User: What does the starting design look like, and how does it sit on its target?
Target, the catalytic domain of a D-isomer specific 2-hydroxyacid dehydrogenase from Thiohalomonas denitrificans: MAMNVMVVDAGYLAGEADFPALEADRFGWSQYGETPVAEVPERCWRSHIVVTAATPLDAATLDALPKLKMVAVAGGECAHIDIEAAQSRGVAVCHVPETHPHKPADAERICHETVANINAFLRGEERNRVC
Starting antibody Fv: VH: QVQLVQSGSEVKKPGASVKVSCKASGYSSTDSIFSWVRQAPGQGLEWMGWIIPESGYAKYGNNLQGRVTVTTDTSTATAYMEVRSLTSDDTAVYYCARWNVYDFDAPMAVWGQGTLVTVSS VL: DVVMTQSPLSLPVTLGQPASISCRSSQSLVQFFGDAYLNWFQQRPGQSPRRLIYKASNRDSGVPDRFSGSGSGTTFTLKISRVEAEDVGIYYCMQDVTLPLTFGQGTKVEIK

Predicted starting complex, target first:
């Protein structure tokens, strides 16, 4: 099954966001440097996976994303995600424990672990799940 | 055999509201995203907005927010579009068009027949 | 908003001859798998719009093979290899990479 991955705020990571290739042969990858919250539905309405470092995803935003299956948090902090809303809609949420997107030393690990979390999700495996 | 059948033409006075219906047949309305497009006489197509039926999320064209409301009634497979505070500039044919939620790569494959709304004093 | 610009706006053609319509976008329409999210619609006189092409080059079911779409990035073309009388009408490009969805101004095709 082909899946669309959208990074909404790659510019939030210190330094460059260098995400490794996904394992699956049916992924499309797009990214923006930043996305105002009101523009998330405008950009992500056909996305299956949204990667976010700091851009909020509240219940109203999740309602605007009919294809969304997973939120991949590019960092350790998940306060910008309405976890209860995601859970009630069957949306998986993963993060990268003990990392901070503003910390340059974490940027490479965040990018690698984010992709690893996505690959695990596609294999039906739970990895670094918040819900 | 998928069809969208819209409500009949309407004549309105400035300041009134109009509500156009769009009934889908041959498929479930929960599988559809309904878009609304209008065309003033002699003019091009203008996207007005759409609604995602499962969540009720609606997005409108940037120049139309505040006067346009789109809704859906999944029990009757019907989408609705209301334009408030009509002016003569709102005289147009209003179309509904359908997107299948299972195939977002092929937008507006099915169109209604159009509803002429005439706004005159 | 993504601005879509068509040219020409008026296209008189001779029956049996080719026709070509251009569409340009103010930003790239390419996402995900390298697909360009550009659509072409035909509106015959007095009728509703009809989708011809989606994702720049994919012909919709029931659309004659004389219609073809091409292009990527910000520049796209709809071609009619041999114009027939039934091809008279207005042709619109539309992007669906981001909301709001936006159309070009339309190109009126008529037989001269």
């Amino acid at each position: 099954m082909a899946m669309n991955v959208m990074v909404v705020d790659a510019g939030y990571l210190a330094g460059e966001a260098d995400f490794p290739a996904l394992e699956a042969d049916r992924f499309g990858w797009s990214q923006y440097g930043e996305t105002p919250v009101a523009e998330v539905p405008e950009r992500c309405w056909r996305s299956h996976i949204v990667v976010t470092a700091a851009t909020p995803l509240d219940a109203a935003t999740l309602d605007a994303l009919p294809k969304l299956k997973m939120v991949a948090v590019a960092g350790g902090e998940c306060a910008h995600i309405d976890i209860e809303a995601a859970q009630s809609r069957g949306v998986a949420v993963c993060h990268v424990p003990e990392t901070h997107p503003h910390k340059p030393a974490d940027a490479e690990r965040i990018c690698h672990e984010t992709v690893a979390n996505i690959n695990a999700f596609l294999r039906g495996e739970e990895r670094n799940r918040v819900c | 055999q998928v069809q969208l059948v819209q409500s009949g033409s309407e004549v309105k006075k400035p300041g009134a509201s109009v509500k156009v219906s769009c009934k889908a047949s041959g498929y479930s309305s929960t599988d559809s995203i309904f878009s609304w497009v209008r065309q003033a006489p002699g003019q091009g197509l203008e996207w007005m907005g759409w609604i995602i039926p499962e969540s009720g999320y609606a997005k409108y064209g940037n120049n139309l927010q505040g006067r346009v409301t789109v809704t859906t009634d999944t029990s009757t497979a019907t989408a609705y579009m209301e334009v408030r505070s009509l002016t003569s500039d709102d005289t147009a044919v209003y179309y509904c068009a359908r997107w299948n939620v299972y195939d977002f790569d092929a937008p507006m494959a099915v169109w209604g027949q159009g509803t002429l709304v005439t706004v005159s004093s | 908003d993504v601005v879509m610009t068509q040219s020409p706006l008026s296209l008189p053609v001779t029956l049996g001859q080719p026709a070509s319509i251009s569409c340009r976008s103010s930003q790239s329409l390419v996402q995900f798998f390298g697909d360009a999210y550009l659509n072409w619609f035909q509106q015959r006189p007095g009728q509703s719009p009809r989708r011809l092409i989606y994702k720049a080059s994919n012909r919709d079911s029931g659309v004659p093979d004389r219609f073809s779409g091409s292009g990527s990035g910000t520049t796209f073309t709809l071609k009619i290899s041999r114009v027939e009388a039934e091809d008279v009408g207005i042709y619109y490009c539309m992007q669906d990479v981001t909301l709001p969805l936006t159309f070009g101004q339309g190109t009126k095709v008529e037989i001269k």

Model: With each chain numbered sequentially, VL F32 and F33 in CDR-L1 lie against the target's strands around M3–M6 and F27–S30. CDR-L3 meets target E42, W45 and R46, CDR-H2 covers the target's helical P41 and A64, and CDR-H3 reaches target W45, R46, P66 and K67.

All structures here, and all verdicts on binding, are computed rather than measured. Each candidate is compared with the template, the best design so far.

User: What happens with VL F32S and VL Y37A?

Model: The predicted loss is large. VL F32 packs against target N4, V5, M6, G28, S30 and R46, and VL Y37 against R46. The candidate has no reliable pose, plausibly because such small side chains cannot replace two rings.

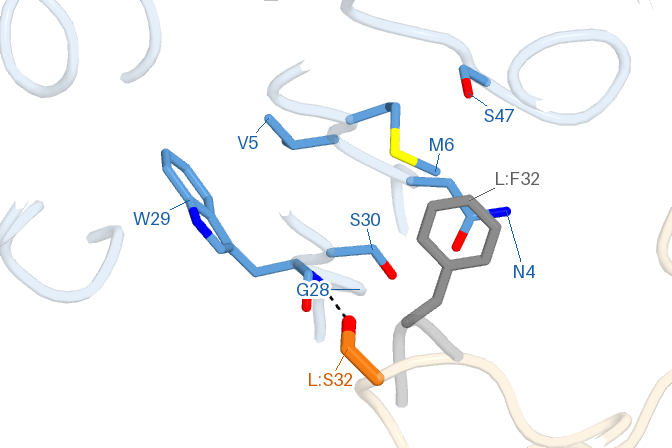
VL F32S near target M6, G28 and S30, with the old side chain gray, the new one orange and the target blue. Only one of the repeated predictions is pictured each time, with dashes for its possible hydrogen bonds; the text counts only contacts that most of the models share.

User: And VH I52F with VL L99S?

Model: Predicted binding is weaker. The ring at VH 52 keeps target P66 but trades A64 for W45. VL L99 packs on target E42 and W45 and shares a backbone hydrogen bond with E42, whereas serine only grazes them. Either mutation could be responsible.

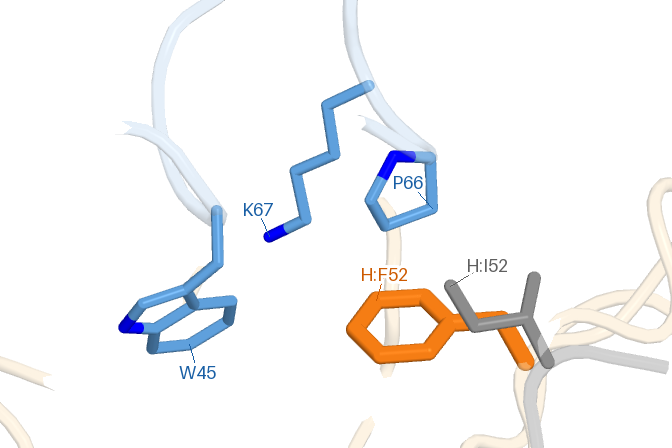
VH I52F near target W45, P66 and K67, with the old binder laid onto the new pose.

User: How about VL F33L with VL Y37F?

Model: This pair is computed to be unfavorable. Leucine keeps target R26, F27 and G28 but misses A2 and M3, which the ring reaches. VL F37 still packs on target R46, while VL Q31 loses its hydrogen bond to target Y32.

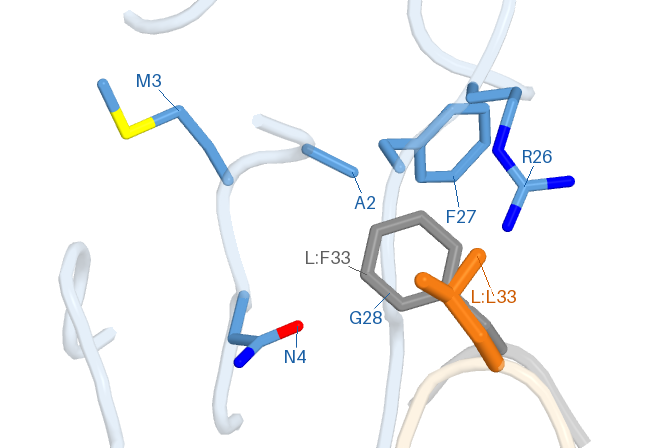
VL F33L near target A2, M3, R26 and F27.

User: What about VL F32W and VL D96N?

Model: They are predicted to be very harmful, and no dependable pose emerges. Tryptophan may crowd the target's strands, and asparagine lacks the charge behind VL D96's salt bridge to target R46. Their effects cannot be separated.

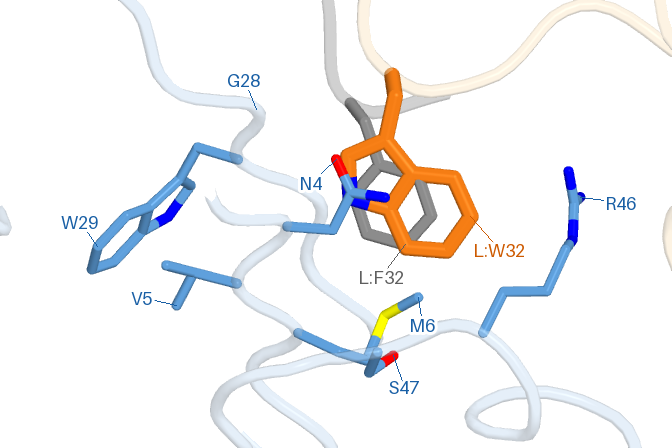
VL F32W near target M6, W29 and R46.

User: And VL Y37F alone?

Model: It is predicted to be harmless, with about the same binding, and the template stays. Both rings pack on target R46, so the hydroxyl seems dispensable. That points to VL F33L as the cause of the earlier pair's loss.

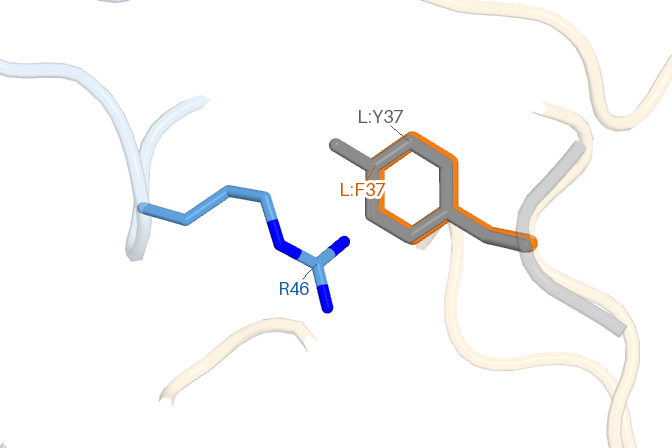
VL Y37F beside target R46.

User: What do VH F104Y and VL F32Q do?

Model: The predicted effect is strongly negative. VH F104 packs on target W45, R46, P66 and K67, but the candidate's placement is too uncertain to compare contacts. Polar glutamine may be a poor substitute for the ring at VL 32, though the added hydroxyl could also matter.

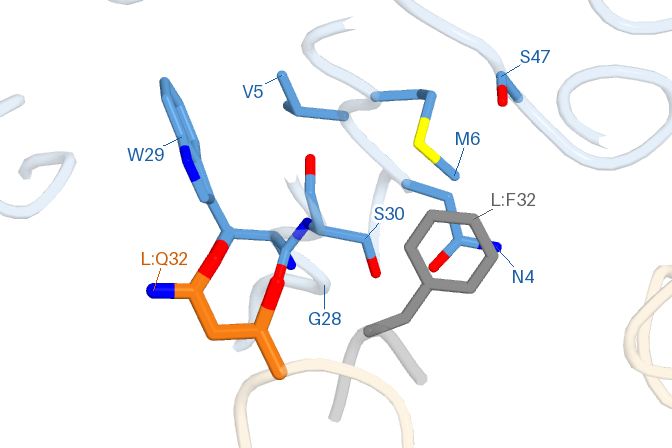
VL F32Q near target V5, M6 and W29.

User: How does VL F33H with VL L99Y fare?

Model: It gives a predicted loss. Histidine hydrogen-bonds to target W29's backbone but gives up A2, M3, R26 and F27. Tyrosine still packs on target E42, without leucine's backbone hydrogen bond or W45 contact. VH K59's salt bridge to E42 also disappears.

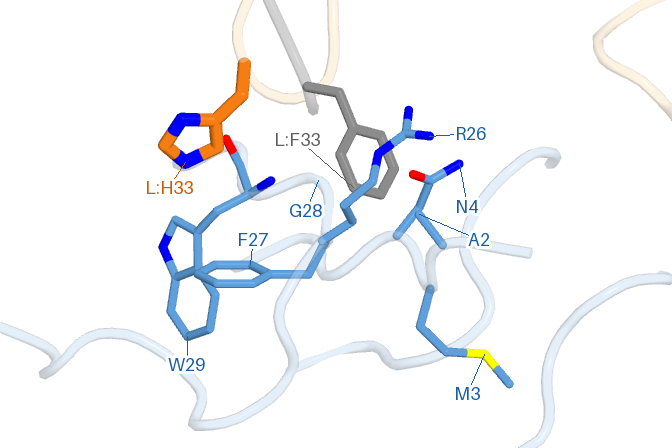
VL F33H near target F27, G28 and W29.

User: And VH Y102F with VL T98D?

Model: Predicted binding is much weaker. Either ring at VH 102 only brushes target K67. VL T98 hydrogen-bonds to target E42's backbone, while aspartate hardly touches that residue, perhaps because like charges repel. VL F32 also loses its backbone hydrogen bonds to target W29 and S30.

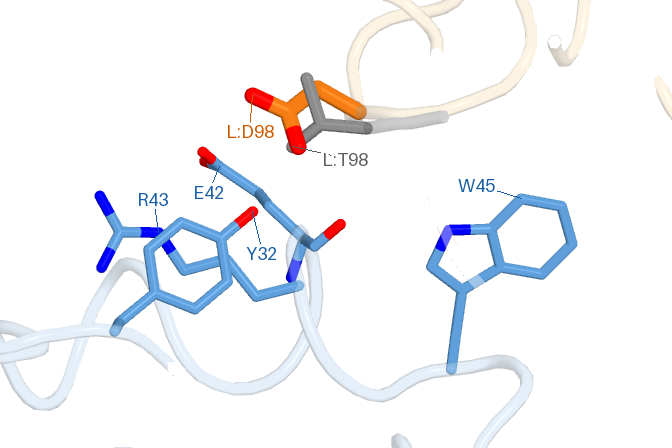
VL T98D near target E42, R43 and W45.

User: What about VH S55M and VL T98Y?

Model: These are computed to be highly unfavorable, with no trustworthy pose. Serine and threonine hydrogen-bond to the backbone of target D63 and E42, respectively. Either bulkier replacement might be hard to fit.

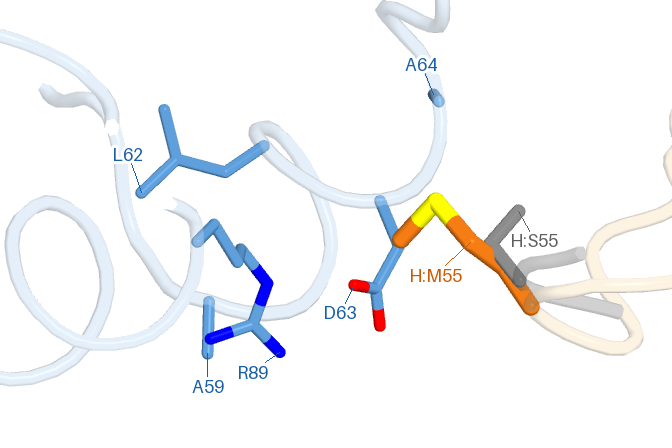
VH S55M near target D63 and A64, with the variant laid onto the template's pose.

User: What happens with VL Q31S and VL T98S?

Model: There is a large predicted loss, and the pose is unresolved. Serine may be too short to reach target Y32 as VL Q31 does. At VL 98 it keeps a hydroxyl but drops the methyl branch.

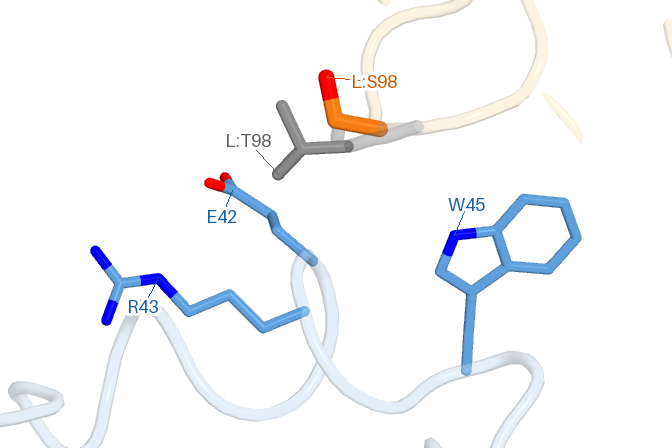
VL T98S near target E42, R43 and W45.

User: And VL F32L with VL T98P?

Model: The pair is predicted to be very harmful, and the candidate cannot be placed reliably. Leucine lacks the flat face that VL F32 lays on the target's strands, and proline may distort CDR-L3 beside target E42.

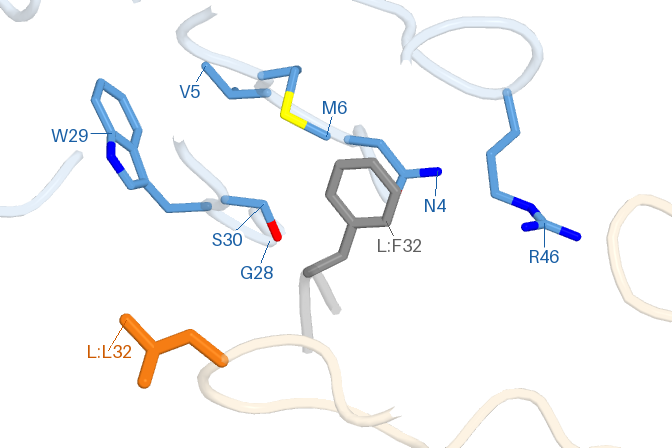
VL F32L near target M6, G28 and R46, with the variant laid onto the template's pose.

User: How about VH F104E with VH M108L?

Model: The predicted effect is positive, and this candidate becomes the template. VH E104 keeps none of phenylalanine's contacts, and VH 108 has no lasting target contact before or after. However, VH V101 now packs on target P66 and K67, and VH D105 forms a salt bridge with K67. CDR-H3 may settle differently, but neither mutation can be credited alone.

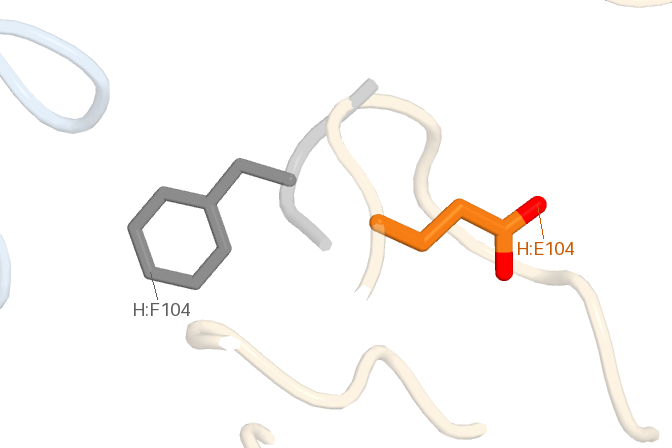
VH F104E, with the old binder laid onto the new pose and no target residue close enough to draw.

User: What do VH Y57V and VL T98Y do to that template?

Model: Predicted binding is far weaker, with no credible pose. VH Y57 spans target P41, D63 and A64, probably beyond valine's reach. Tyrosine at VL 98 may again be too bulky beside target E42.

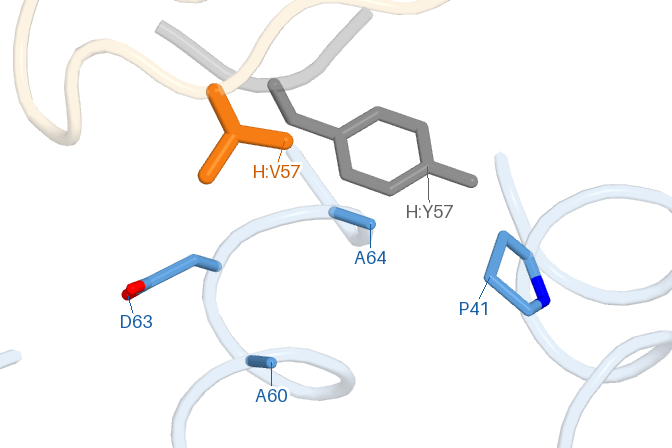
VH Y57V near target P41, D63 and A64.

User: And VL T98I alone?

Model: It brings a large predicted gain and becomes the template. Isoleucine replaces threonine's hydrogen bond to target E42's backbone with packing on that residue. VL D96 gains contact with target W45, while VH D105 loses its salt bridge to K67. Isoleucine keeps threonine's branched shape, and its extra nonpolar surface may suit E42's hydrocarbon stem.

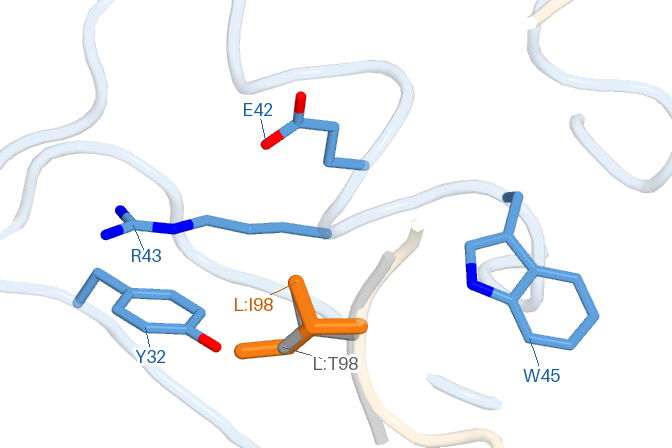
VL T98I near target Y32, E42 and W45.

User: Which design is best overall?

Model: The one carrying VH F104E, VH M108L and VL T98I, whose predicted binding is much stronger than the start's, with a confidently modelled interface.
Its sequence: VH: QVQLVQSGSEVKKPGASVKVSCKASGYSSTDSIFSWVRQAPGQGLEWMGWIIPESGYAKYGNNLQGRVTVTTDTSTATAYMEVRSLTSDDTAVYYCARWNVYDEDAPLAVWGQGTLVTVSS VL: DVVMTQSPLSLPVTLGQPASISCRSSQSLVQFFGDAYLNWFQQRPGQSPRRLIYKASNRDSGVPDRFSGSGSGTTFTLKISRVEAEDVGIYYCMQDVILPLTFGQGTKVEIK

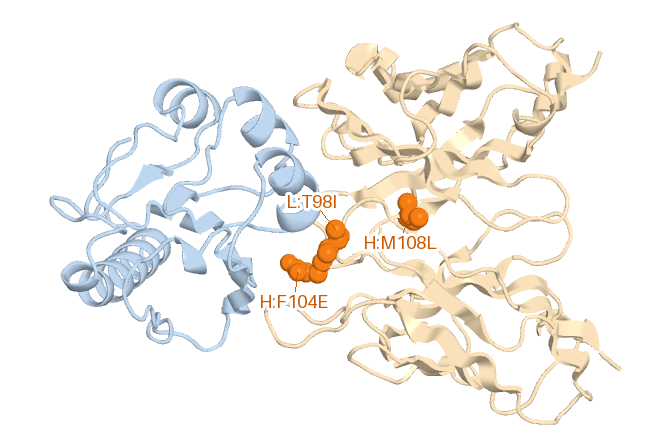
The final complex, with the target pale blue, the binder pale orange and the side chains that differ from the start as orange spheres.

User: What does this target want from a binder?

Model: The predictions favor phenylalanines at VL 32 and 33 against the target's strands. Target R46 is met by acidic VL D96 and a ring at VL 37, either tyrosine or phenylalanine. Around target E42 and W45, they favor branched, nonpolar VL I98 and L99, with basic VH K59 nearby. VH I52 and V101 supply nonpolar packing on target P66, and aromatic VH Y57 covers P41 and A64. VH 104 needs no ring, at least alongside VH M108L.

They argue against replacing VL F32, F33 or L99, and against aspartate, tyrosine, serine or proline at VL 98. Those mutations all come in pairs, so the blame on any one remains an inference.